The target is DNA topoisomerase (ATP-hydrolyzing) from Ketobacter sp., possibly a single domain of it.

Target sequence: MSDLPETEQPDPRDYLPDVRDGLTRRERVVLYCLHEAQKELGGRNVPTVMLYGRVVEYIDMSEAELQSILQRFIGFDR

Starting minibinder sequence: SSDELIIEILIDLLIQELQAFYERENSLSAQEIEKVKGAYRPAMSILSNLGVSDKKVEELIREKLGGKAADEALEAMKKVKALAAQ

Predicted structure:
């Protein structure tokens, strides 16, 4: 039995940019969840807590990583 | 297809950014301008990787918004594109 103190590693494929569009799977999930939530709210601002709750249903992600991804694609705070 | 969905998502995000820029241009800080440039470049880069040219982006924005809203967003896009090229 291995006695190495290893933590569970995330799937490295989730961090690889897609060859065609350049999006990672983690970024794609965030953009998808944001888009769906915006449609439900009729274009109103999506609270970050709501978005986070949706994203974690698909993929294990910290709030810090979520903010980092959002900063890449959203210039204006709303 | 998944490409079409990603294109739709990015066009909608881009429209939101351009509309906000149009409404706020005269009151934007230098930091806010850099954030808009930073959001514009990756969106356009991903669209380009999917075979969607700048001209096609303009056509999709015009198709989606129509009328005055399209004119305003495309005016903003021209300005943001010029800023991102600096």
């Amino acid at each position: 039995m291995s006695d190495l103190p290893e933590t569970e590693q995330p799937d490295p494929r989730d961090y690889l940019p897609d060859v065609r569009d350049g999006l990672t799977r983690r970024e794609r999930v965030v953009l998808y969840c944001l888009h769906e939530a915006q449609k439900e709210l009729g274009g109103r601002n999506v609270p970050t807590v709501m978005l986070y709750g949706r994203v974690v249903e698909y993929i294990d992600m910290s709030e810090a990583e979520l903010q980092s991804i959002l900063q890449r694609f959203i210039g204006f705070d709303r | 297809s998944s490409d079409e969905l990603i294109i739709e998502i990015l066009i909608d995000l881009l429209i939101q950014e351009l509309q906000a820029f149009y409404e706020r241009e005269n009151s934007l800080s230098a930091q806010e301008i850099e954030k808009v440039k930073g959001a514009y470049r990756p969106a356009m880069s991903i669209l380009s990787n999917l075979g969607v040219s700048d001209k096609k982006v303009e056509e999709l924005i015009r198709e989606k918004l129509g009328g005055k809203a399209a004119d305003e967003a495309l005016e903003a896009m021209k300005k943001v594109k010029a800023l991102a090229a600096q």

Every structure here is computed, and every binding outcome is inferred from those structures rather than measured.

What does D12→N, in the binder's first helix, do to binding?

Prediction: Computed binding goes down. D12 rests against the target's H35 and hydrogen-bonds to it, whereas N12 only grazes it. The two side chains are similar in size, so the charged carboxylate is probably the better partner for this histidine. The starting design remains the parent, the design on which the next candidate is built.

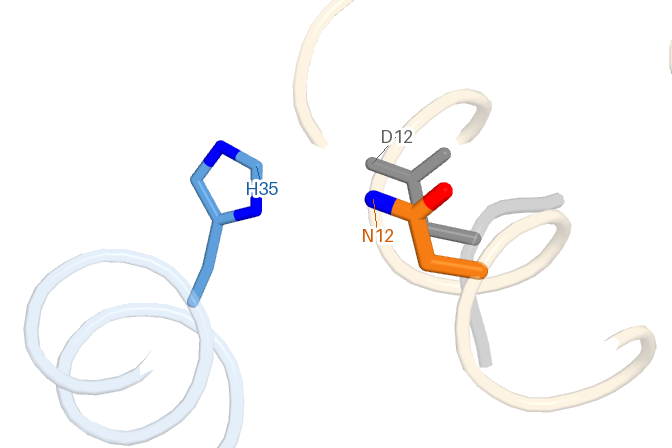
D12→N beside the target's H35, with the old side chain in gray, the new one in orange and target residues in blue. These views use one predicted model apiece and draw its polar contacts as dashes; only those that persist from model to model count as bonds in the text.

How does E32→Q, in the binder's second helix, fare?

Prediction: This candidate is predicted to bind far better. E32 has no steady contact with the target, but Q32 hydrogen-bonds to the backbone of target G75 and lies against F76. An amide can donate a hydrogen bond as a carboxylate cannot, which may help it settle here. The candidate becomes the parent.

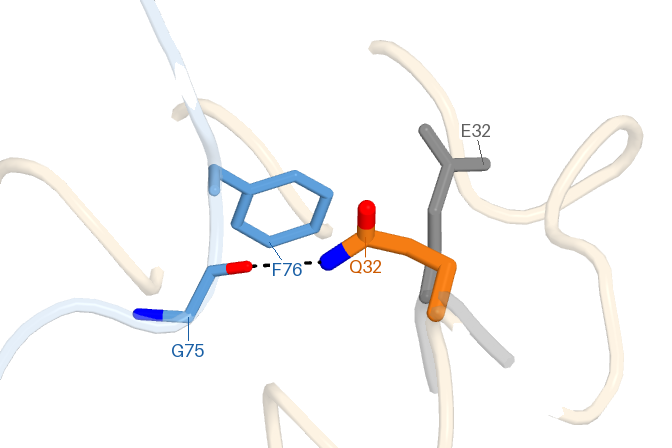
E32→Q with the target's G75 and F76.

What follows from L10→A in the first helix?

Prediction: The replacement is predicted to diminish binding sharply. L10 sits against the target's F73, and with alanine the binder can no longer be placed with confidence. Losing most of this nonpolar side chain may leave a gap at the interface or loosen the binder's own core. L10 stays.

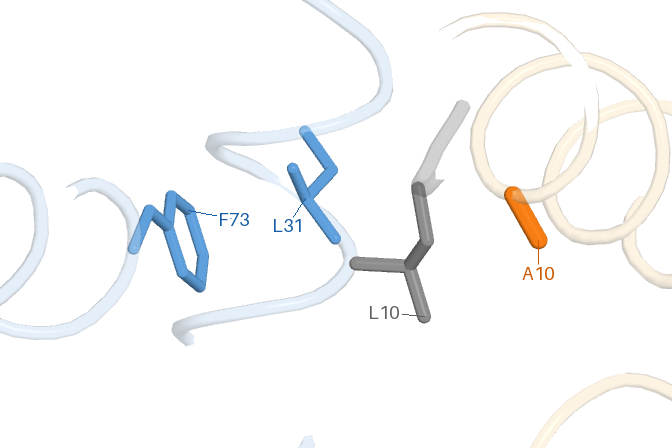
L10→A with the target's L31 and F73.

How does E17→Y, also in the first helix, compare with the parent?

Prediction: It comes out far behind in the prediction. E17 lies along target I74, G75 and F76, hydrogen-bonding to the backbone of the latter two. The tyrosine candidate has no reliable bound arrangement, plausibly because a bulky ring cannot reproduce a carboxylate's hold on this loop. E17 is kept.

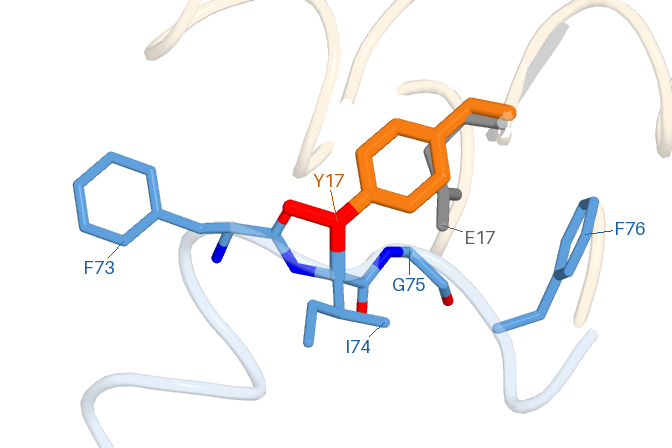
E17→Y with the target's F73, I74, G75 and F76.

What happens with N49→D in the second helix?

Prediction: Computed binding goes down steeply. N49 touches the target's D21 and hydrogen-bonds to its backbone, while with D49 the binder's placement is uncertain. Aspartate removes an amide donor and brings negative charge near an acidic residue, and either could account for the loss. The parent keeps N49.

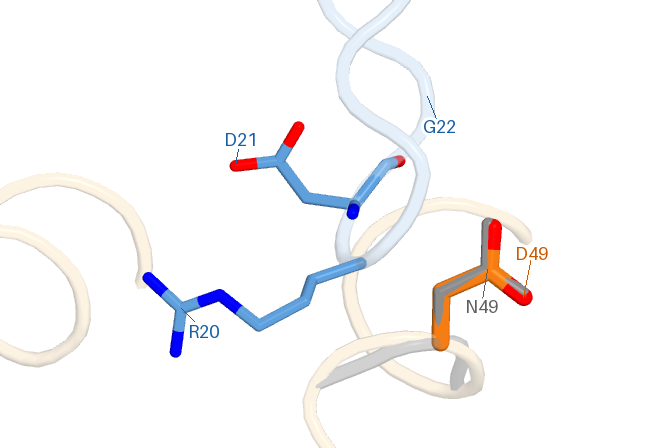
N49→D, laid onto the parent's pose, with the target's R20, G22 and D21.

And I46→R, a turn earlier in that helix?

Prediction: The candidate is predicted to bind much worse. I46 nestles among target D21, L23 and F73, but arginine yields no dependable model of the complex. Despite the nearby acid, a long, charged side chain probably suits the leucine and phenylalanine poorly. The replacement is dropped.

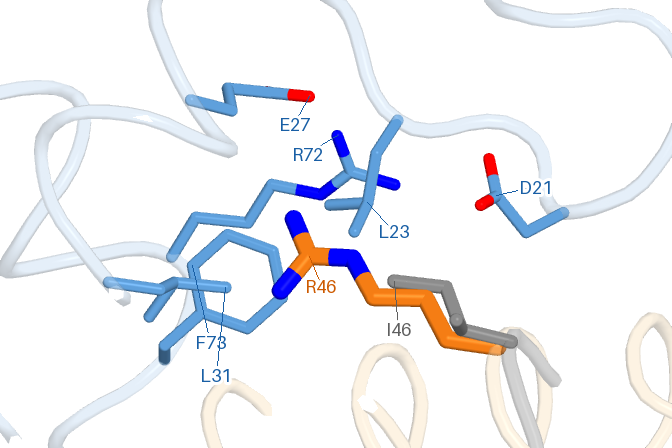
I46→R, laid onto the parent's pose, with target residues including D21, L23 and F73.

What is the effect of F21→I in the first helix?

Prediction: It is predicted to diminish binding greatly. Both side chains touch the target's F76, although binder E17 loses its own side-on contact with that residue. These changes hardly explain so large a loss; perhaps a flat ring fits here better than a branched chain. F21 remains.

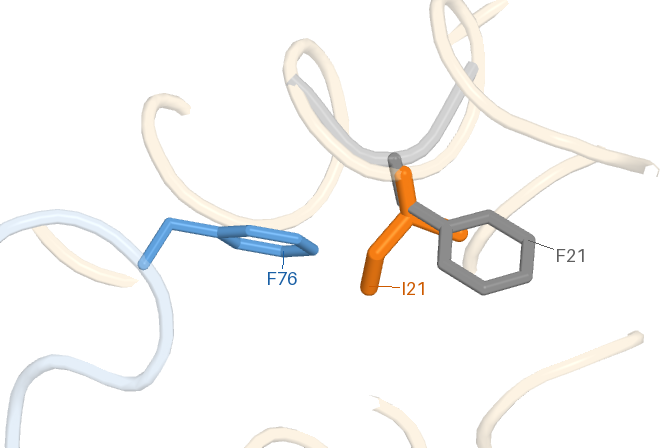
F21→I with the target's F76.

Where does L13→R, in the first helix, leave the design?

Prediction: Far behind the parent in predicted binding. L13 only brushes target L31, L34, Q38 and F73, yet arginine leaves the binder without a convincing position on the target. These surroundings are mostly nonpolar, so burying a charge is a likely cost. L13 is retained.

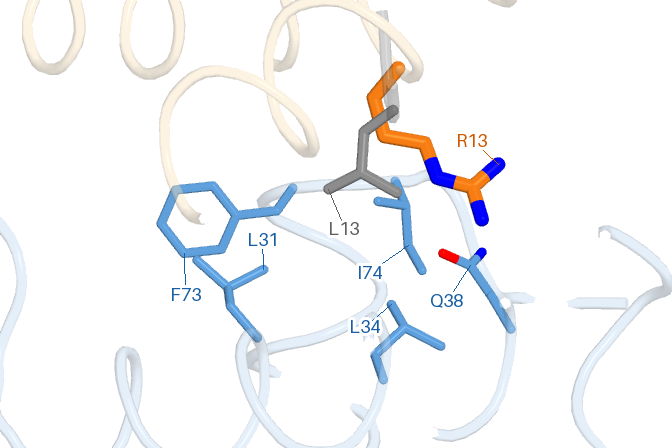
L13→R with the target's L31, L34, Q38, F73 and I74.

What does Q32→I do in the second helix?

Prediction: Computed binding goes down by a wide margin. I32 still touches target F76, but its side chain cannot make glutamine's hydrogen bond to the G75 backbone, and binder E17 stops resting against F76. The lost bond may contribute, as may isoleucine's branching close to the helix backbone. Q32 stays.

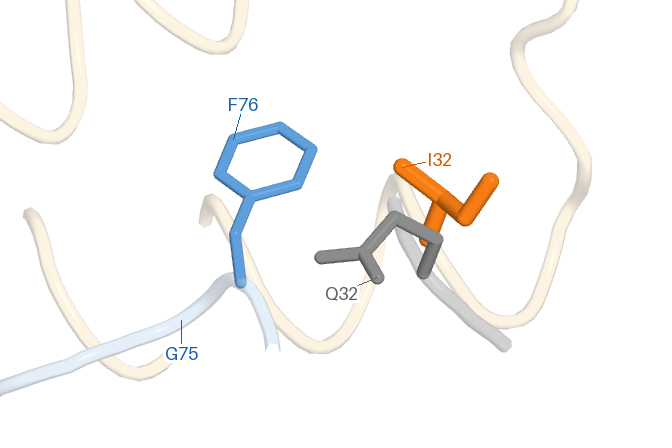
Q32→I with the target's G75 and F76.

How does the first helix take E8→D?

Prediction: Computed binding is essentially unchanged. E8 leans on the target's H35, which the shorter aspartate scarcely reaches. Elsewhere, binder I6 gains contact with target R28, and binder E17 no longer lies against target F76. Close contact from position 8 seems dispensable, but with no gain the parent stands.

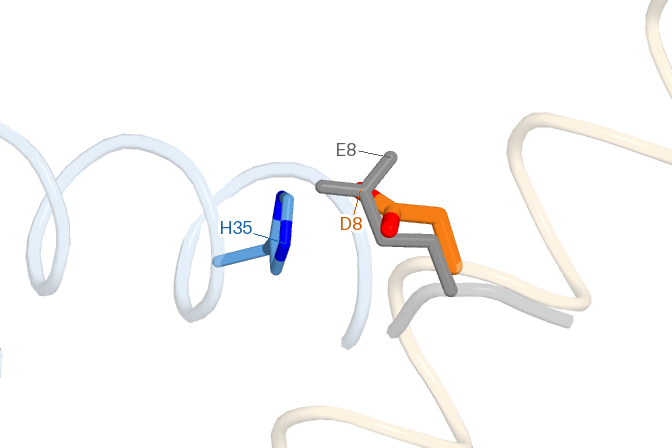
E8→D with the target's H35.

What comes of I46→V in the second helix?

Prediction: This replacement is predicted to boost binding. V46 keeps the contacts with target D21 and L23 and gives up F73. Meanwhile binder P42 reaches F73, and binder I6 meets target R28. Unlike arginine, valine keeps the site nonpolar, and its smaller size may let the neighbours seat more snugly. V46 joins Q32 in the parent.

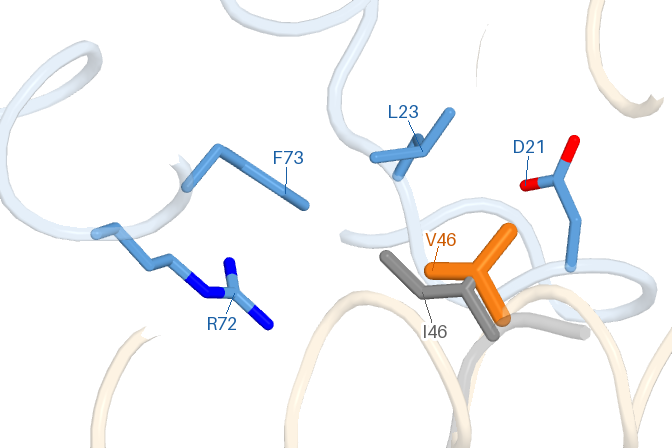
I46→V with the target's D21, L23, R72 and F73.

How does K35→M, in the second helix, turn out?

Prediction: The candidate is predicted to bind far worse. Methionine touches target G75 just as lysine does, but binder Q32 loses both its hydrogen bond to G75 and its contact with F76. The damage may therefore be indirect, with lysine helping to hold the target loop within reach of Q32. K35 is kept.

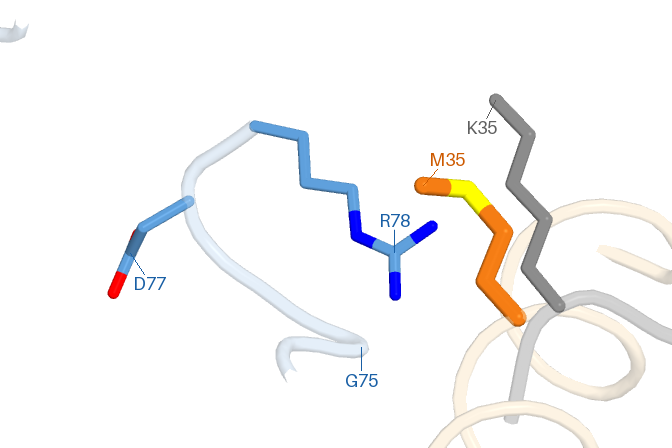
K35→M with the target's G75, D77 and R78.

What about A43→K in the same helix?

Prediction: Computed binding goes up. A43 hardly reaches the target's F73, whereas K43 hydrogen-bonds to its backbone. Lysine apparently supplies both the length to span the gap and an amine to pair with a backbone carbonyl. Although binder E17 loses its hydrogen bond to target F76, K43 is carried forward with Q32 and V46.

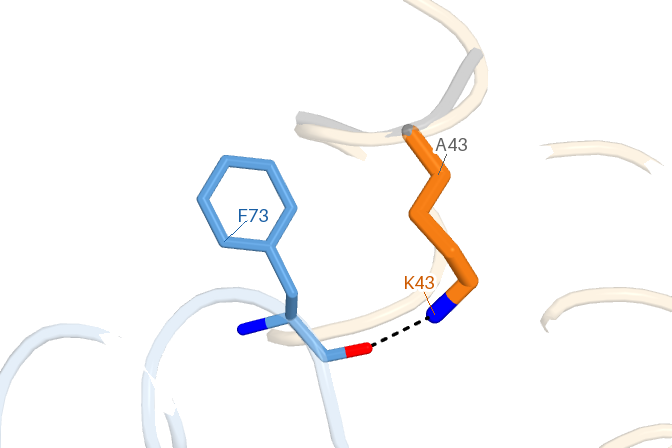
A43→K with the target's F73.

What does R24→Q, late in the first helix, bring?

Prediction: The candidate comes out about level in the prediction. Glutamine rests against target F76 as arginine does, suggesting that this contact does not depend on positive charge. The parent retains R24.

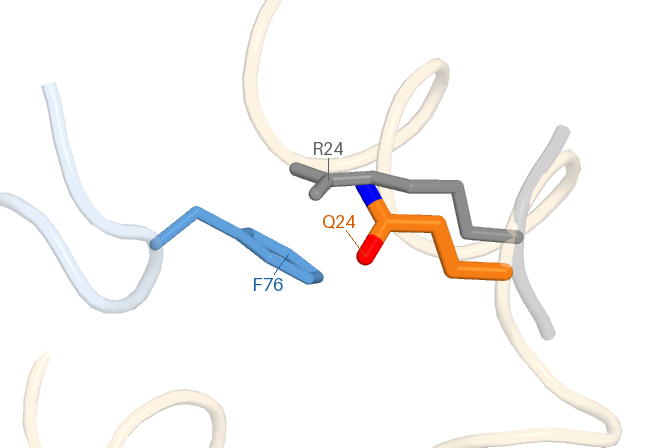
R24→Q with the target's F76.

How does Q32→F in the second helix compare?

Prediction: It is predicted to bind about as well as the parent. F32 only skims target G75, giving up glutamine's hydrogen bond and its contact with F76. The first helix also changes partners: binder L13 and Q16 meet F76 in place of A20 and F21, and binder E17 shifts from target I74 to G75. This rearrangement may compensate, so the hydrogen bond from position 32 appears not to be essential. Q32 stays.

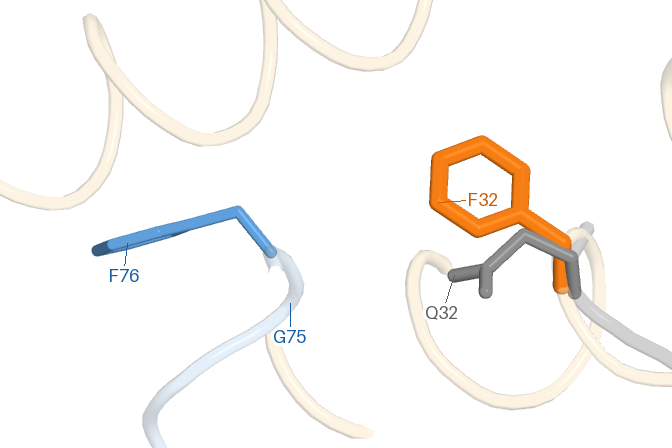
Q32→F with the target's G75 and F76.

What happens with A39→N, midway along the second helix?

Prediction: The replacement is predicted to diminish binding. A39 fits against target F73 and I74. Asparagine keeps those contacts, adds G75 and hydrogen-bonds to the backbone of Q71, R72 and G75, while binder E17 regains its hold on target F76. However, binder Q32 lets go of G75 and F76, and binder K35 loses G75. The larger side chain seems to win its bonds at its neighbours' expense, and A39 remains.

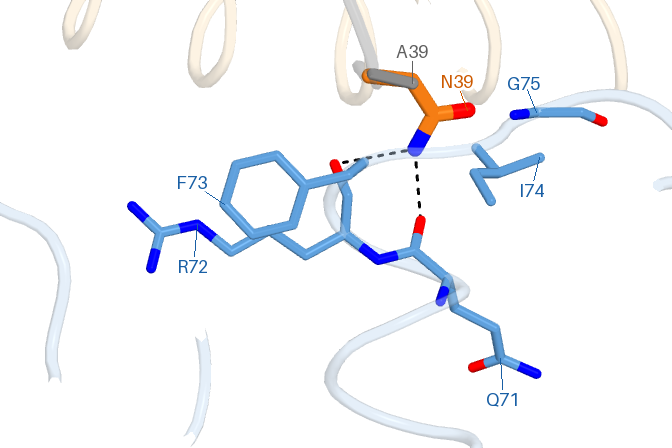
A39→N with the target's Q71, R72, F73, I74 and G75.

What is the effect of D3→N at the start of the first helix?

Prediction: Computed binding holds roughly steady. D3 forms a salt bridge with the target's R20, while N3 has no lasting target contact. A charge pair near a helix end may add little because water competes for both partners. The parent keeps D3.

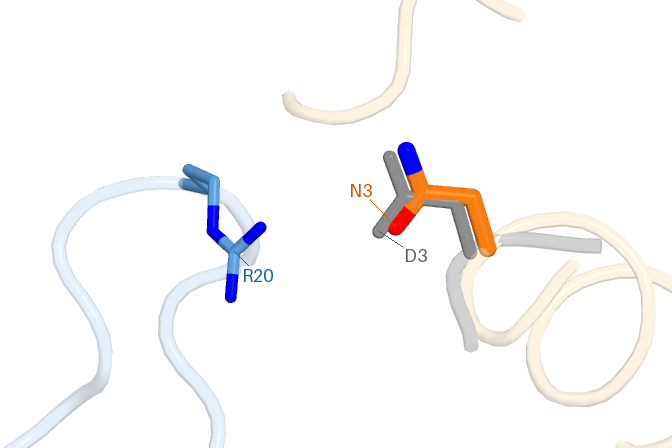
D3→N with the target's R20.

How does K43→M in the second helix fare?

Prediction: It comes out behind in the prediction. Methionine loses lysine's hydrogen bond to the backbone of target F73 and makes only glancing contact there. Binder L13 gains contact with F73, and binder E17 settles against target G75 and hydrogen-bonds to the F76 backbone, but these do not make up the difference. With alanine and methionine both trailing lysine, the amine probably matters more than length alone. K43 stays.

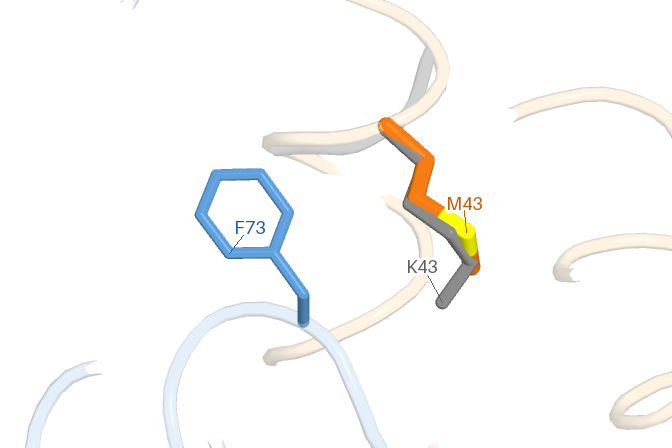
K43→M with the target's F73.

The best design overall is E32→Q + I46→V + A43→K. Its interface is modelled with confidence, and it is predicted to bind far better than the starting design.

Final sequence: SSDELIIEILIDLLIQELQAFYERENSLSAQQIEKVKGAYRPKMSVLSNLGVSDKKVEELIREKLGGKAADEALEAMKKVKALAAQ

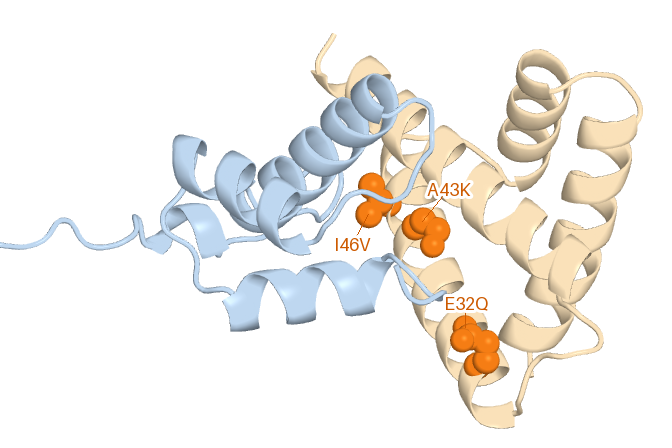
The whole final complex, with the target in pale blue, the binder in pale orange and the side chains that differ from the start as orange spheres.

Against this target, the predictions favor a binder that offers hydrogen bonds to the backbone from F73 to G75 while surrounding F73, I74 and F76 with nonpolar surface. On the binder, that means glutamate at 17, glutamine at 32 and lysine at 43, supported by an aromatic ring at 21, lysine at 35 and a small alanine at 39. Phenylalanine is tolerated at 32, whereas glutamate and isoleucine fare much worse.

They also favor leucines at binder positions 10 and 13, and a compact nonpolar valine at 46 beside target L23. Charge preferences are local: the target's H35 is better matched by aspartate at binder position 12, and its D21 by neutral asparagine at 49. Binder positions 3, 8 and 24 each accept the mild replacement tried.

The predictions argue against arginine at 13 or 46, alanine at 10, tyrosine at 17, isoleucine at 21 and methionine in place of the lysine at 35 or 43. They also caution against extra hydrogen bonds that cost the neighbours their contacts, as with asparagine at 39.